# Mutations in a nanobody directed at Erysipelothrix glutaredoxin

The starting design is a 125-residue nanobody (VHH) modelled against glutaredoxin from Erysipelothrix. Its CDR2 and neighbouring framework lie against a target helix, while CDR3 reaches across the adjacent loops. All structures are computed, and every outcome reflects a prediction about the interface, not a measured affinity.

Target: MTKIMMLTQDNCPKCMALKNYLELGLRNKYAEHIEVVKREDDPERFKSIALEHGIMATPVLIGGGEVLVDTNPSKVNAFFEKII

Starting nanobody: EVQLVESGGGLVQPGGSLRLSCAASGVTVSSYSNGWFRQAPGKGREFVATHVLLKNGSRTNYADSVKGRFTISRDNAGNSVYLQMNSLRAEDTAVYYCLFLNIDDPRSTEFLSYWGQGTQVTVSS

Predicted complex (target, then binder):
Amino acid sequence: MTKIMMLTQDNCPKCMALKNYLELGLRNKYAEHIEVVKREDDPERFKSIALEHGIMATPVLIGGGEVLVDTNPSKVNAFFEKII
Amino acid sequence: EVQLVESGGGLVQPGGSLRLSCAASGVTVSSYSNGWFRQAPGKGREFVATHVLLKNGSRTNYADSVKGRFTISRDNAGNSVYLQMNSLRAEDTAVYYCLFLNIDDPRSTEFLSYWGQGTQVTVSS
């Protein structure tokens, strides 16, 4: 089963927008494919993943050998459709 | 101005060794987690080695393909990060980049991050 990591954090308007889109806009269509990695919950794991994937900002989606940085709805849809 | 300058690349025979250097200016290397990445022609960029600063100490991690052959290290006095590459193989041919990353400000959603310009490593018989 293909898993997508979502790197996220508190105090992040774009992170909240992405979360709302995935839950409300997409009605949790991909919820079982998403592993949430929240900065405040496991900062050491978050930092290791961010460094390993060269992540320079939150939020991001990581999976299928790709990183999605611009998490607008159109690109999020394309990202999941390509990988899932 | 922050600059990361990689050096030490070149042409080497299989089984040979190279030591890559990433010299930093404008930042102090000890304040950053560091990484080495590589990109072969026609492929995506992949991580090679990381040195992650933790609250109490640090941790290194390596891609499976380089474990036991490559070693990341730091020289705080010389403000540099190194990648020692031993037992080189043709598959190691790529442009190698260093990354400095600091995510210590919990309220920032854009991390302090810098990439070098890259140094070419070619392993060919």

Numbering is sequential along each chain, without an antibody scheme. On the target helix, L51 is surrounded by binder S33, T50, L99 and L101, and target K47 forms a salt bridge with binder D104. CDR3 hydrogen-bonds to target Q9, R39, M56 and T58. Each mutant is made from, and compared with, the best design so far, called the incumbent.

## F111Y

Binder F111, in CDR3, rests against target F46, I55, M56, A57 and T58, with a backbone-to-backbone hydrogen bond to M56. The predicted effect of tyrosine is strongly negative. The mutant cannot be placed reliably on the target, perhaps because this largely nonpolar site has no room or partner for a hydroxyl.

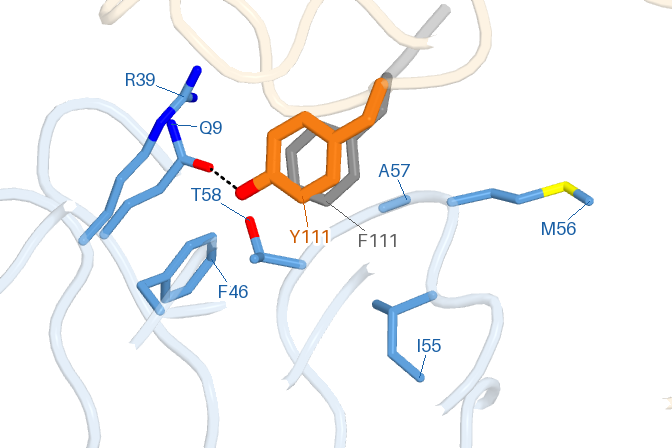
F111Y with target F46 and I55 to T58, showing the old side chain in gray, the new in orange and target residues in blue. Throughout, dashed lines are the polar contacts of just the one model drawn; some don't hold up in repeat predictions, and the text doesn't count them.

## V52L

In CDR2, binder V52 touches target K47. Leucine has a positive predicted effect, and V52L joins the incumbent. The longer side chain keeps K47 and reaches target S48 and L51, although binder L99 loses L51. It probably fills space along the helix that valine leaves open.

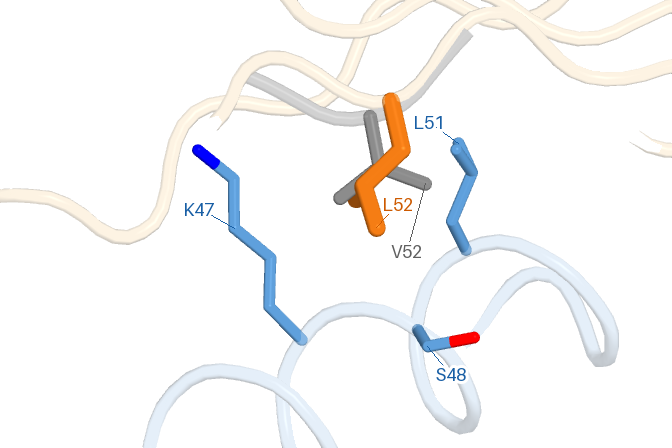
V52L with target K47, S48 and L51.

## D105Y

Binder D105, in CDR3, makes a backbone hydrogen bond with target R39. With tyrosine, the predicted effect is negative. The residue no longer holds a consistent contact, suggesting that the substitution shifts the loop's backbone.

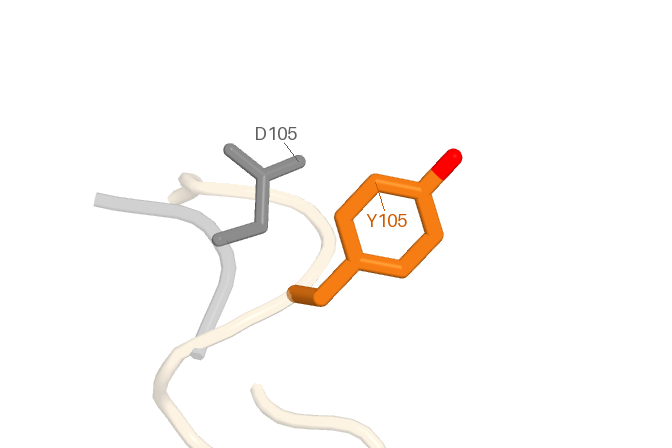
D105Y, with no target residue near enough to draw.

## L54F/T109S

Binder L54, in CDR2, lies against target E44. Binder T109, in CDR3, touches target Q9 and C12 and pairs its backbone with that of T58. Together the mutations have a negative predicted effect. F54 adds target K47, while S109 gives up only Q9. Elsewhere, binder E110 gains target A57 and binder S33 loses target L51. The ring may displace the binder along the helix, but neither mutation is isolated.

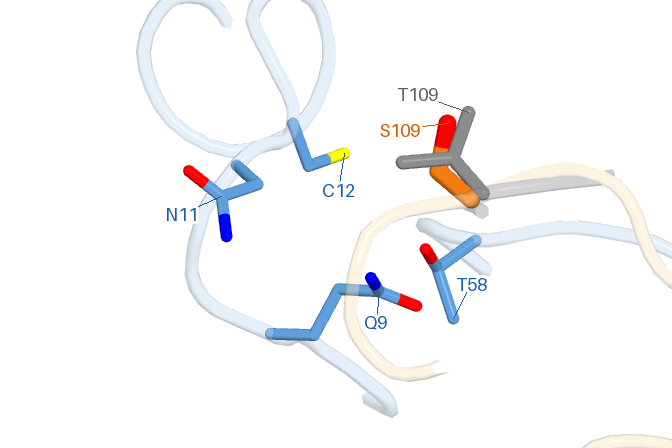
T109S with target Q9, N11, C12 and T58.

## G35H

Binder G35, in CDR1, only grazes target L51. Histidine proves strongly negative in the prediction. No dependable binding arrangement emerges, possibly because the ring crowds the space that receives L51.

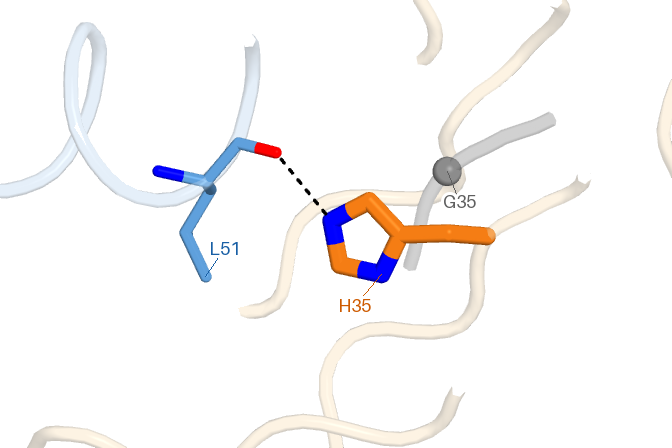
G35H with target L51.

## T50P/F111Y

Binder T50, in CDR2, contacts target L51 and E52, and binder F111 occupies the site by target F46 and M56. The pair has a large negative predicted effect, leaving the complex's geometry uncertain. Proline could disturb the CDR2 strand, but F111Y alone suffices for such a loss.

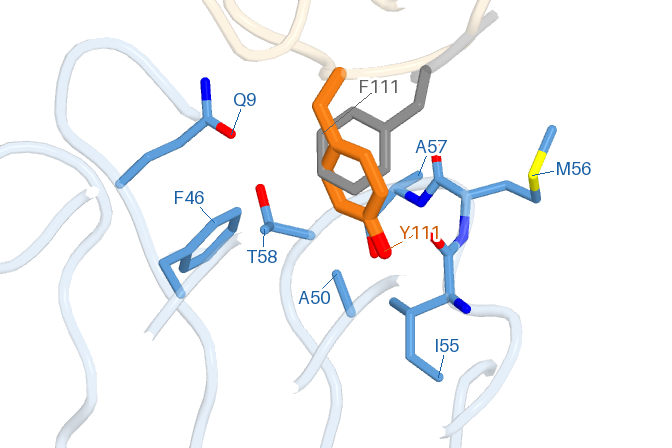
F111Y with target F46, A50 and I55 to T58.

## S108Q

Binder S108, in CDR3, forms backbone hydrogen bonds with target Q9 and R39. The predicted effect of glutamine is neutral, and the incumbent stays. Both bonds persist, consistent with a position that works through its main chain.

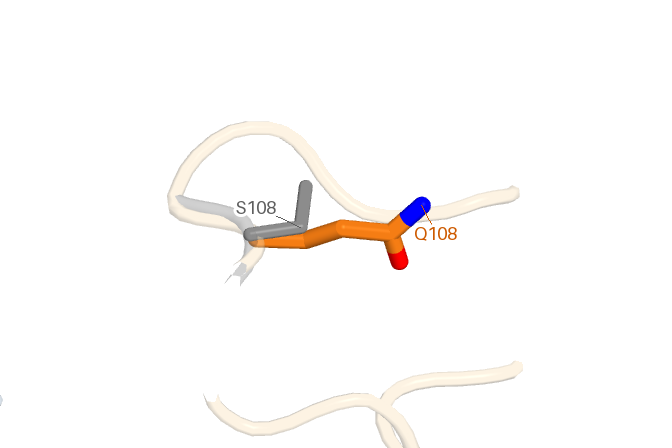
S108Q, with no target residue within drawing range.

## L54S

Here binder L54, which leans on target E44, becomes serine. The prediction is negative. S54 hydrogen-bonds to E44, but an exposed bond competes with water and may not repay the loss of leucine's packing.

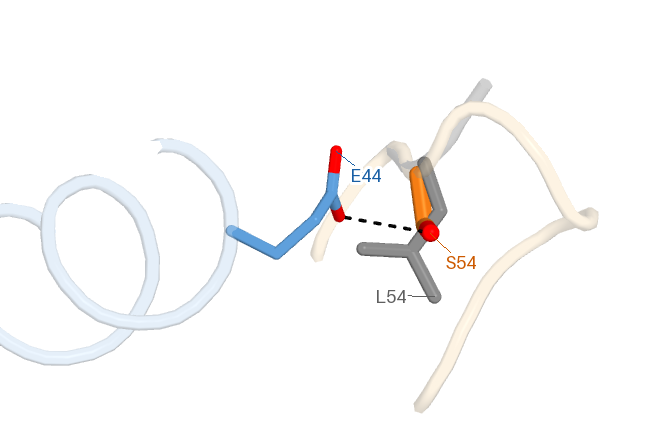
L54S with target E44.

## T50V/F111D

Binder T50 sits against target L51 and E52, and binder F111 against the patch around target M56. Replacing both has a strongly negative predicted effect. The model finds no trustworthy placement. Burying aspartate's charge in a nonpolar site is the likely cost, though valine's share is unknown.

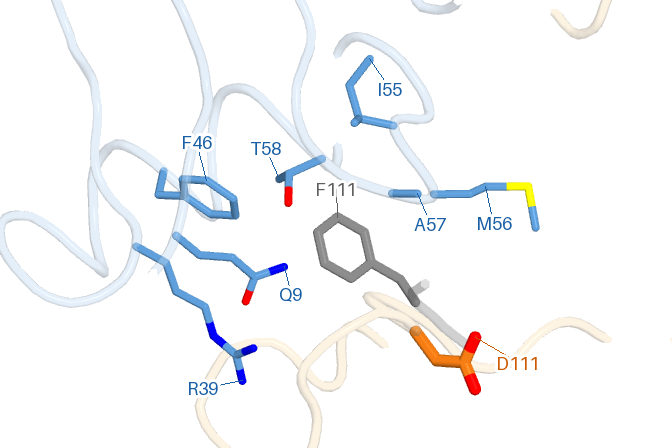
F111D with target F46 and I55 to T58.

## F111L

Leucine replaces binder F111, whose ring meets target F46 and the I55 to T58 loop. The predicted effect is negative and large, with the binder's position unresolved. Hydrophobicity alone appears insufficient: taken with tyrosine, this suggests a need for phenylalanine's particular size and flat, nonpolar shape.

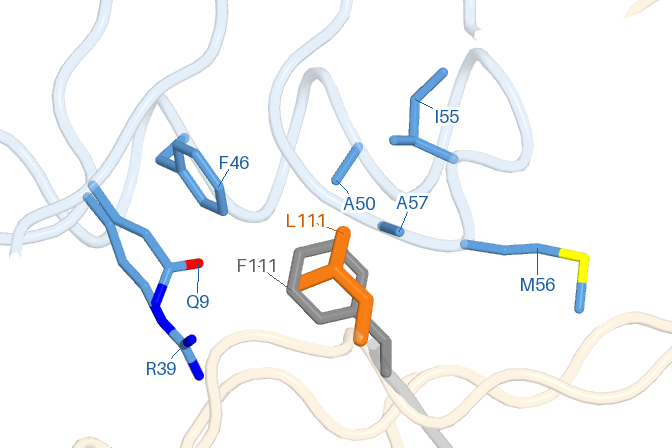
F111L with target F46, A50, I55, M56 and A57.

## N34G/D105T

Binder N34, in CDR1, is in marginal contact with target L51, and binder D105 has its backbone bond to target R39. This mutant's predicted effect is negative. Both contacts survive, but binder T50 loses target E52 and binder L101 loses target A50. Glycine may loosen the support beneath these residues, or aspartate may help shape CDR3; the two cannot be separated.

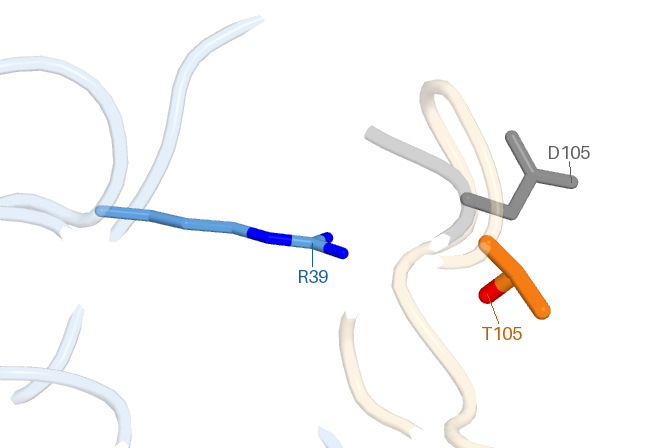
D105T with target R39.

## I103M/T109S

Binder I103, in CDR3, touches target F46 and K47 and makes a backbone hydrogen bond with R39. Binder T109 meets target Q9, C12 and T58. The combined predicted effect is positive, and both mutations are carried forward.

M103 keeps R39 and K47 and trades F46 for A50. S109 again drops Q9, and binder E110 again gains target A57. Binder L53 and D104 lose their hydrogen bond and salt bridge to target K47, and binder L101 loses target A50. Flexible methionine may fit the helix better than branched isoleucine, but it is not tested alone, and the contacts do not clearly explain the gain.

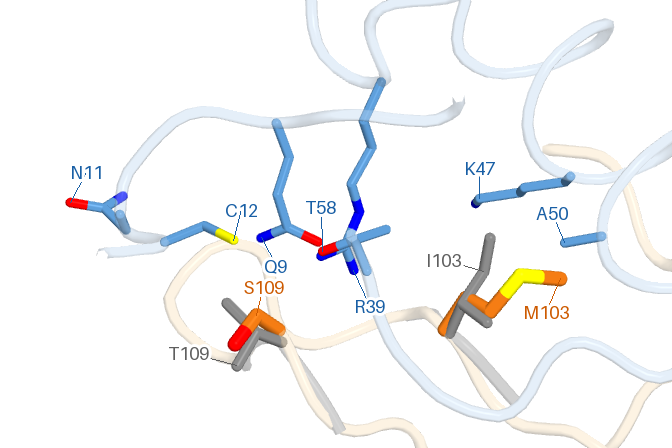
I103M/T109S with target Q9, C12, R39, K47, A50 and T58.

## L52W/S113A

Binder L52 spans target K47, S48 and L51, while binder S113, in CDR3, touches target M56. A strongly negative effect is predicted. W52 retains only L51, and A113 no longer reliably reaches the target. Binder S33 loses target L51, and binder F37 and T50 lose target E52. Binder F47, D104 and P106 gain contacts with target G54, K47 and N11, respectively. This rearrangement suggests that tryptophan is too bulky, although S113A may contribute.

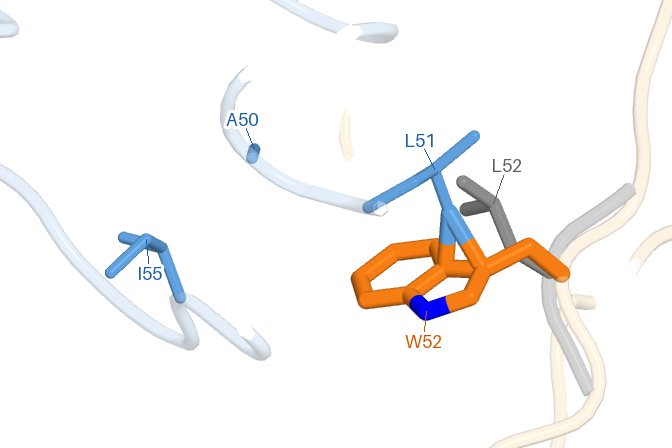
L52W with target A50, L51 and I55, with the old binder laid onto the new pose.

## S109V/F111Y

Binder S109 touches target C12 and pairs with the T58 backbone, while binder F111 contacts target F46 and I55 to A57. Once more the predicted effect is strongly negative, and no credible complex results. Every mutant containing F111Y behaves this way, so little can be learned about valine.

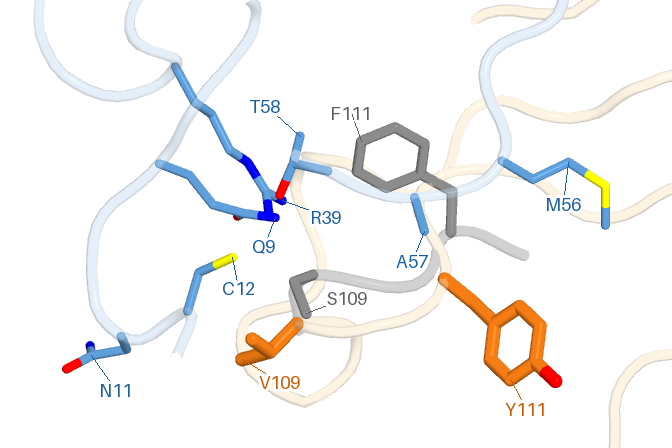
S109V/F111Y with target Q9, C12 and M56 to T58.

## G35E/L101D

Binder G35 lies at the fringe of target L51, and binder L101, in CDR3, presses against it. For this pair the prediction is sharply negative. The binding mode becomes undefined, plausibly because two carboxylates are poor neighbours for a leucine and for each other. Either mutation could be responsible.

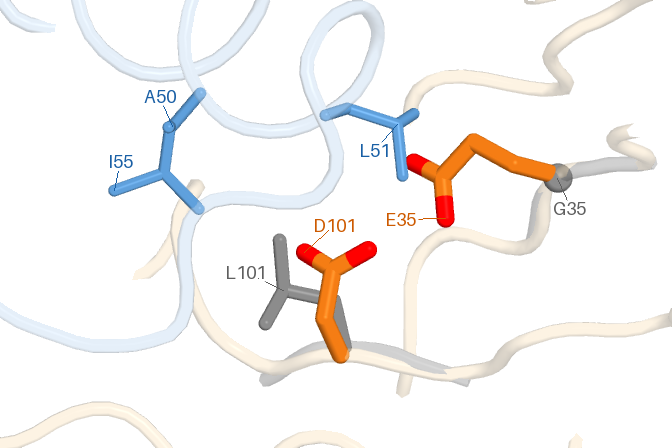
G35E/L101D with target A50, L51 and I55, with the mutant laid onto the earlier design's pose.

## S108A/L112K

Binder S108 has backbone bonds to target Q9 and R39, whereas binder L112, also in CDR3, makes no lasting contact. The predicted effect is positive, and this mutant becomes the incumbent. A108 preserves both bonds and K112 stays clear of the target, so the contacts do not explain the improvement or assign it to either mutation.

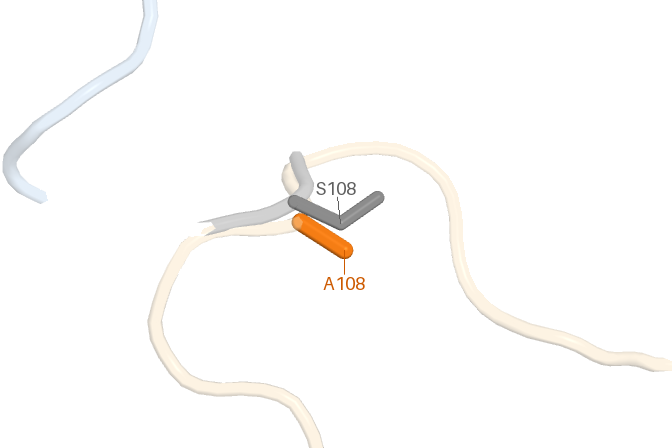
S108A, with no target residue close enough to show.

## The final design

The best design carries V52L/I103M/S108A/T109S/L112K. Relative to the start, the predicted effect is strongly positive, and the interface is modelled with confidence.

Final nanobody: EVQLVESGGGLVQPGGSLRLSCAASGVTVSSYSNGWFRQAPGKGREFVATHLLLKNGSRTNYADSVKGRFTISRDNAGNSVYLQMNSLRAEDTAVYYCLFLNMDDPRASEFKSYWGQGTQVTVSS

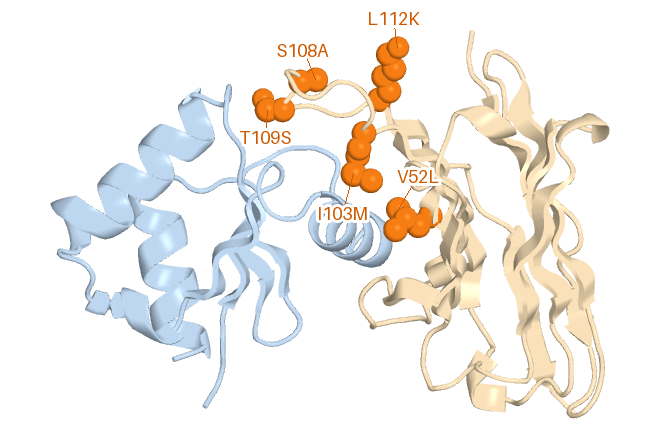
The final complex, with the target in pale blue, the binder in pale orange and side chains that differ from the start as orange spheres.

## What the predictions favor

On the helix, the predictions favor uncharged packing around target L51, supplied by binder S33, T50, L52 and L101. Leucine is preferred to valine at binder position 52 and to serine at 54. Glycine at 35 appears to leave necessary room, and methionine at 103 is favored in combination with serine at 109. Polar contacts border this patch in the final model: binder R59 forms a salt bridge with target E44, and binder N61 hydrogen-bonds to target E52.

On the loops, the clearest preference is for phenylalanine at binder position 111, against target F46, M56 and A57. Binder positions 103, 105, 108, 109 and 111 supply backbone hydrogen bonds to target Q9, R39, M56 and T58. Position 108 tolerates varied side chains, whereas aspartate is best retained at 105.

The predictions argue against every tested replacement of binder F111, and against histidine at 35 and tyrosine at 105. With less certainty, since these come from paired mutations, they also disfavor aromatic bulk at binder positions 52 and 54 and acidic side chains beside target L51.